User: How does a small binder hold on to a helical surface where nonpolar side chains lie among charged and polar ones? My target is a phasin domain-containing protein from Oceanospirillaceae, and my binder has 68 residues and two helices.

Target: MNAVNNPFADFFKPELTQEVANLFKPMQTLAEVNTKTVETLVALQKAYVEELANASVEQFKTLCECKDPKSALDLQVQFYKSVEAKMTDTAEKSVAAMNVAKDAYVSTVEESGKKVTEMAEEAAKKVADLKVA

Starting binder: DEEEDEKMMSKAHQFAKILLAAGGDDGDDDTSTEIATFAVDQITNFILFRKRFRKMLKELEKLRDEEE

Backbone model:
Amino acid sequence: MNAVNNPFADFFKPELTQEVANLFKPMQTLAEVNTKTVETLVALQKAYVEELANASVEQFKTLCECKDPKSALDLQVQFYKSVEAKMTDTAEKSVAAMNVAKDAYVSTVEESGKKVTEMAEEAAKKVADLKVA
Amino acid sequence: DEEEDEKMMSKAHQFAKILLAAGGDDGDDDTSTEIATFAVDQITNFILFRKRFRKMLKELEKLRDEEE
């Protein structure tokens, strides 16, 4: 019996190296999900600030044209209601983006877990075949 | 609405929990923690600002009604 036939050599085959590389891809996918999520959340905040700034300028112009105190108060009430609606809309979109990211994370982790299980089962099969032979 | 605030906060915490669990083994733990904190802080700040804003709106409505 040749002592050179090392059963561990099968674990370093190119197929095994490729499967290890395939496990690395989910880590890159999760990093991409992180980057996309941050970009989306920052873009939502930026859009909100810009919309608020523009709405504030228009409100100021409208108030400068208003000569009746009751009408000015009505305009301010309507403006504050509009701002609150924009805040709520931005928060809802932010939570939706978080939920999309969560689903992508769960899906990626589940698929990676299946890959690891398949690799372990395949390795165990190879070891069992060596024992029989 | 208080129920809606709790739902938003729960979803933000679920996202943070998944992100921290998925990222915990690598040397990149700080990045996952930063993103999770950023997301939770955004929703927390939204809830606090909206409560303050609703108080100001109610005071403004009161002033408007007194002008009648």

Model: It has to shield nonpolar surface from water with side chains that fit, while leaving charges solvated or paired. All structures and binding outcomes here are predictions from a modeled interface, not measurements.

User: What does F46M, in the binder's second helix, do?

Model: Predicted binding is weaker. F46 rests against target M87, T88 and A91, whereas methionine reaches T90 and A91. Binder F49 takes over the M87 contact, and binder Q42 loses target Q45. The broad ring probably covers this patch better than a flexible chain, and the starting design stays.

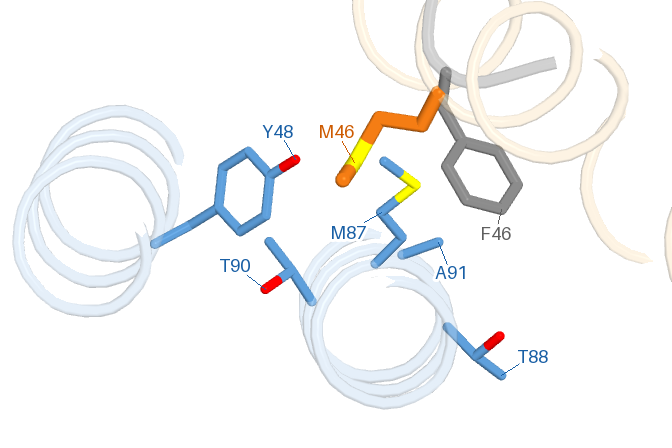
F46M near target M87, T88, T90 and A91, with the old side chain gray, the new one orange and target residues blue. Dashes in these pictures mark polar contacts in a single prediction; the discussion ignores those that don't recur across predictions.

User: And D26Y, in the first helix?

Model: This substitution is expected to help. Aspartate has no steady partner, while tyrosine meets target M27. Binder F15 also gains target T37 and Y105, although binder A22 loses Y105. The ring plausibly buries nonpolar surface that a short, charged side chain cannot. D26Y is carried forward.

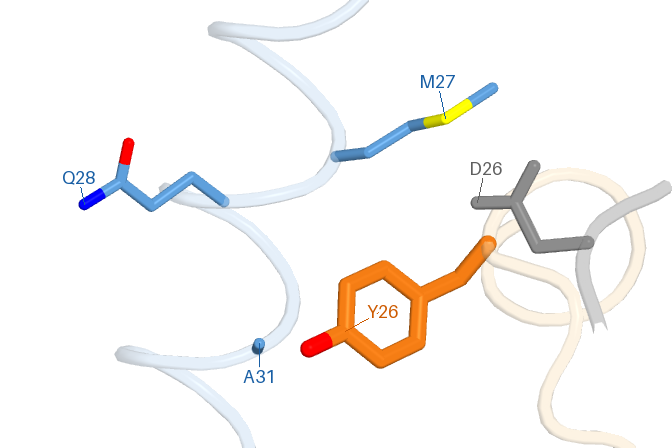
D26Y beside target M27, Q28 and A31.

User: What if M8L is added, earlier in that helix?

Model: Predicted binding is about the same. Leucine touches target A91 and V95 just as methionine does, so the two similarly sized nonpolar chains seem interchangeable here. The best design so far keeps M8.

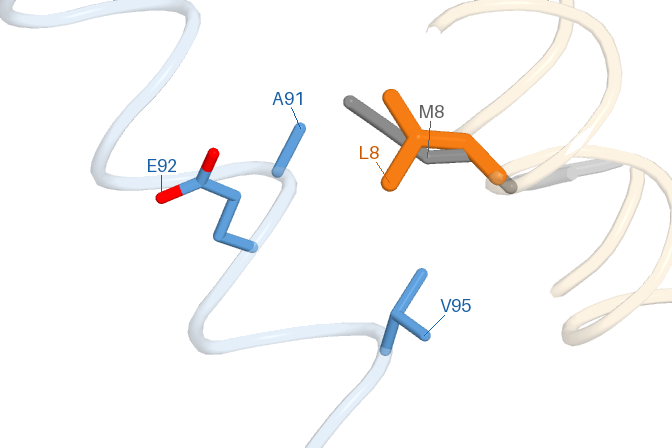
M8L with target A91, E92 and V95.

User: How about the smaller M8A?

Model: The design is far less likely to bind, by the model. Alanine holds neither A91 nor V95 of the target, and binder F15 loses target T37 and Y105. New contacts from binder A22 and R50 do not compensate. Position 8 apparently needs enough length to reach the target helix, so alanine is dropped.

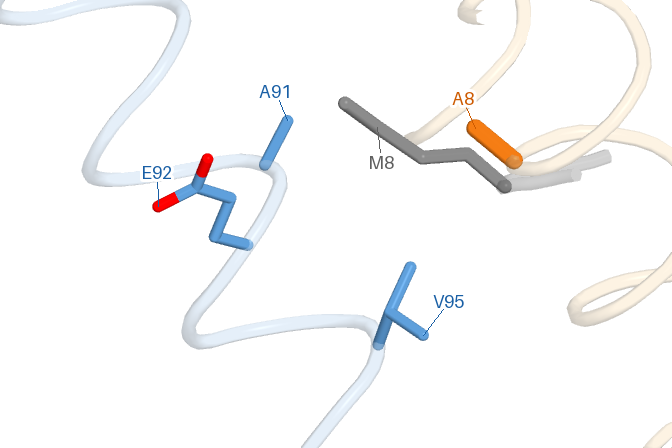
M8A with target A91, E92 and V95.

User: What happens with F15Y, also in the first helix?

Model: It is expected to make little difference. F15 lies against target T37, M98, A101 and Y105. Tyrosine retains M98 and A101, while binder A22 picks up Y105. The added hydroxyl seems tolerated without offering an advantage, and F15 stays.

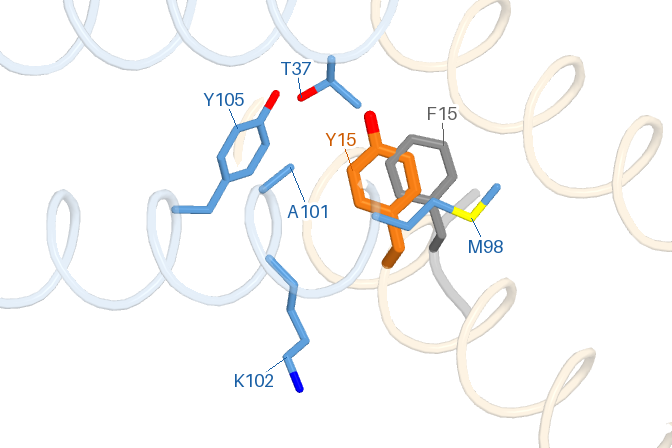
F15Y among target T37, M98, A101, K102 and Y105.

User: Does L57I, in the second helix, change anything?

Model: Yes, predicted binding is stronger. Leucine contacts target V77 and K81, and isoleucine keeps K81 but trades V77 for Y80. The two are isomers, so branching nearer the backbone may simply fit better beside the target's aromatic ring. The best design so far now carries D26Y/L57I.

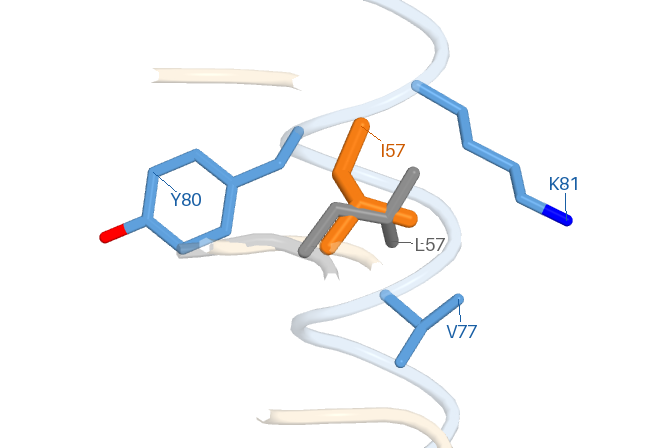
L57I beside target V77, Y80 and K81.

User: How does F15S fare on that design?

Model: It is expected to hurt badly. Of the ring's four target partners, serine keeps only M98, though it adds a hydrogen bond to target N99. Binder M8, I18 and F46 each lose a contact too. A small polar group probably cannot repay the loss of so much nonpolar packing, and the substitution is discarded.

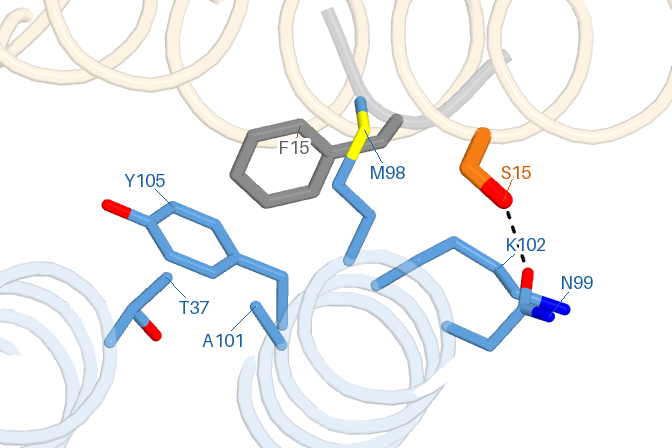
F15S among target T37, M98, N99, A101 and Y105.

User: And F15L, which is nonpolar?

Model: Predicted binding is again much weaker. Leucine keeps target M98 but meets N99 and K102 in place of T37, A101 and Y105. Binder M8 also loses target V95, and binder I18 loses target Y105. Since tyrosine is tolerated, the site seems to need a ring's size and flatness beyond mere hydrophobicity. F15 remains.

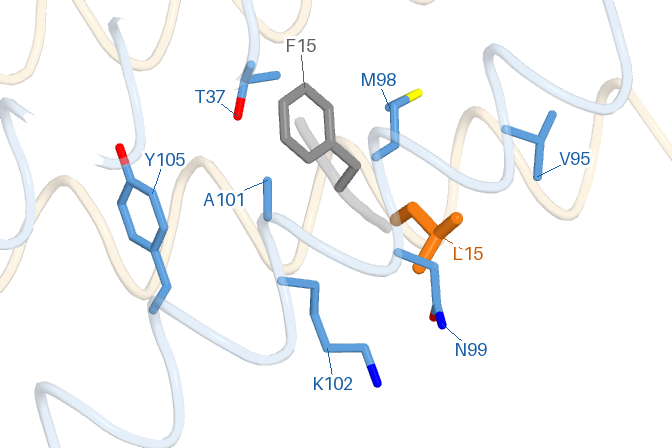
F15L among target T37, M98, N99, A101, K102 and Y105.

User: What about E68V, at the binder's C terminus?

Model: The design is about as likely to bind, by the model. Glutamate forms a salt bridge with target K70, while valine has no lasting partner. Elsewhere, binder Y26 gains target S112 and binder E67 gains target P69. These may offset the loss, or an ion pair on a loose tail may be worth little. E68 stays.

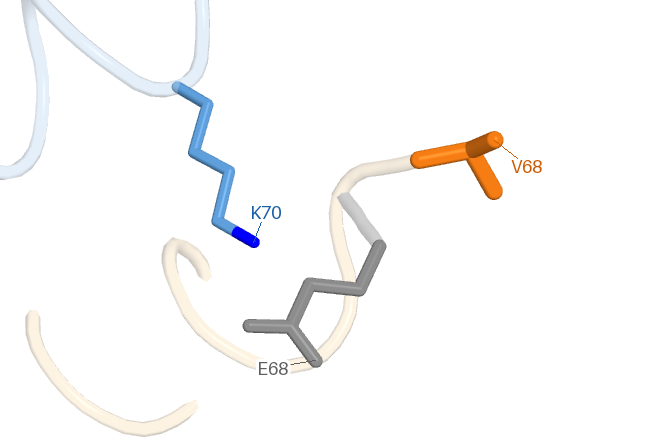
E68V near target K70.

User: What does E67F do in the same tail?

Model: Predicted binding is essentially unchanged. Glutamate touches target K70, and phenylalanine extends this to P69 and L73. The contacts do not explain why the wider coverage brings no gain, and the substitution is not kept.

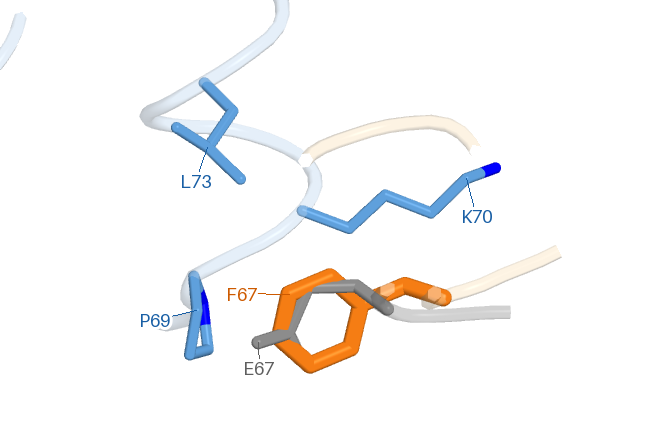
E67F with target P69, K70 and L73.

User: How does the trial of A39Y, in the second helix, turn out?

Model: By the model, binding becomes far less likely. Alanine sits against target M98. Tyrosine keeps that contact and adds target L41, but binder F15, F38 and Q42 lose target T37, V42 and Q45, respectively. Although other contacts appear, the bulky ring probably disturbs a closely packed spot. A39 is retained.

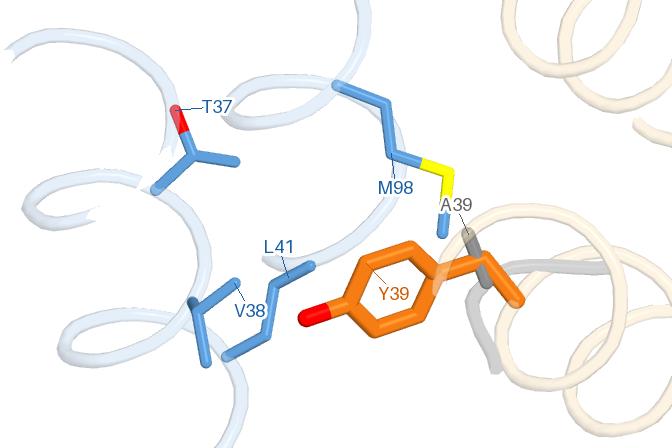
A39Y among target T37, V38, L41 and M98.

User: Back at binder position 15, what about F15M?

Model: Predicted binding is far weaker. The model cannot place this binder reliably, so there are no new contacts to compare with those of F15. The result is consistent with a need for an aromatic ring, and phenylalanine stays.

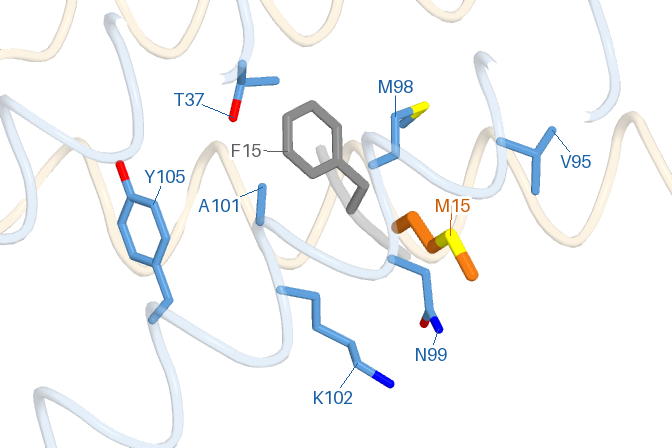
F15M with target T37, M98, A101 and Y105.

User: And R64L, late in the second helix?

Model: That substitution is expected to hurt. Arginine lies along target L73 and forms a salt bridge with target D74. Leucine still touches both and adds target K70, but it cannot pair with the carboxylate. Losing that charge pairing is the likely cost, so R64 is kept.

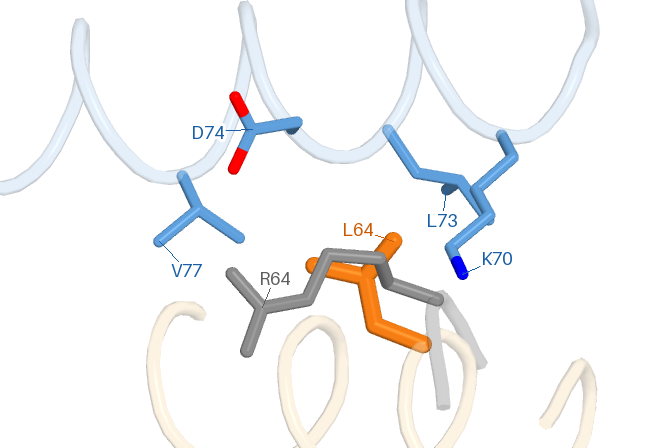
R64L near target K70, L73, D74 and V77.

User: What comes of putting proline in the tail, with E67P?

Model: It is expected neither to help nor to hurt. Proline gives up glutamate's contact with target K70, but the backbones of binder L63 and E66 now hydrogen bond to that lysine. The tail seems able to rearrange at little cost. The best design so far is unchanged.

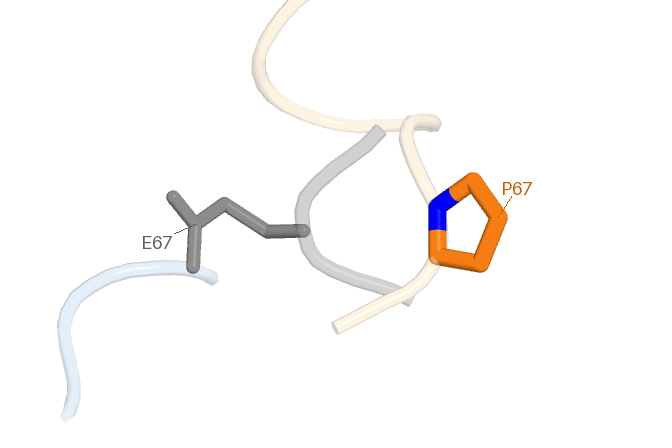
E67P with the old binder laid onto the new pose and no target residue near enough to draw.

User: How about Q42F, in the second helix?

Model: Predicted binding is weaker. Phenylalanine keeps glutamine's contact with target Q45 and adds A91 and S94. Meanwhile, binder F38 shifts from target V42 to Q45, and binder E68 loses its salt bridge. The ring may crowd its neighbor or suit this partly polar spot less well, though the contacts do not settle it. Q42 stays.

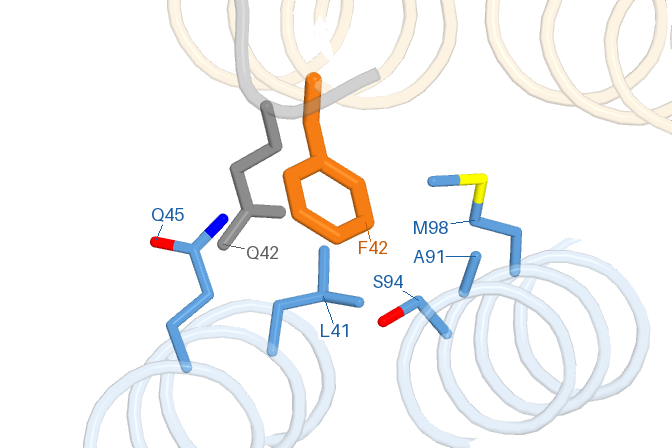
Q42F among target L41, Q45, A91, S94 and M98.

User: What does M8F do in the first helix?

Model: The design is more likely to bind, by the model. Phenylalanine preserves methionine's contacts with target A91 and V95 and also reaches E92. With alanine far worse and leucine neutral, this suggests that the position rewards a larger nonpolar surface. M8F is carried forward.

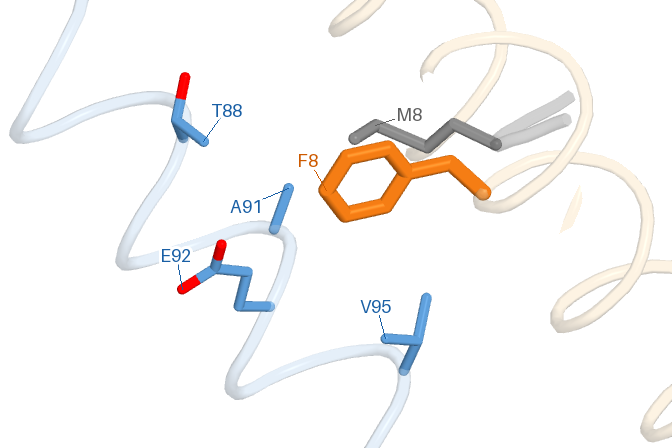
M8F with target T88, A91, E92 and V95.

User: Which design is best overall, and what does this target want from a binder?

Model: The best is M8F/D26Y/L57I, with much stronger predicted binding than the start and a confidently modeled interface.

Final binder: DEEEDEKFMSKAHQFAKILLAAGGDYGDDDTSTEIATFAVDQITNFILFRKRFRKMIKELEKLRDEEE

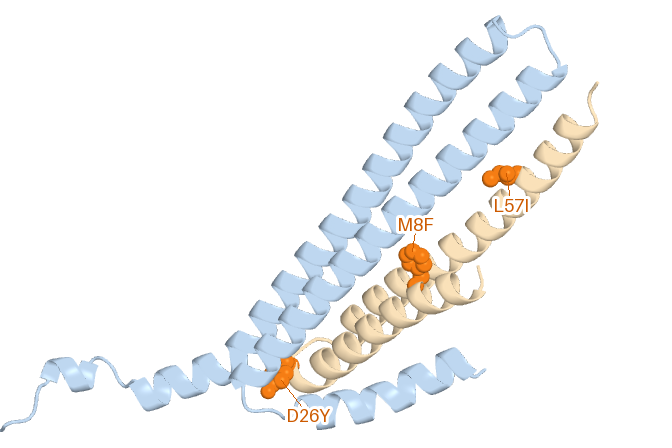
The final complex, with the target pale blue, the binder pale orange and the side chains of M8F/D26Y/L57I as orange spheres.

The predictions favor aromatic side chains along the binder's first helix. F8 covers target A91, E92 and V95, and phenylalanine or tyrosine at position 15 meets target M98 and A101. In the final model, Y26 lies against target P26, M27, L30 and V109 and hydrogen bonds to S112.

Along the second helix, they favor a small residue at 39 against target M98, glutamine at 42 beside target Q45, and phenylalanine at 46 over target M87, T88 and A91. Further on, they prefer isoleucine at 57 against target Y80 and K81, and arginine at 64 paired with target D74.

They argue against shrinking binder position 8 to alanine, removing the ring at 15 or 46, adding one at 39 or 42, and losing the charge at 64. Tail positions 67 and 68 tolerate the substitutions tried. Extra contacts alone do not ensure stronger predicted binding, which appears to depend on each side chain's shape and charge suiting its place.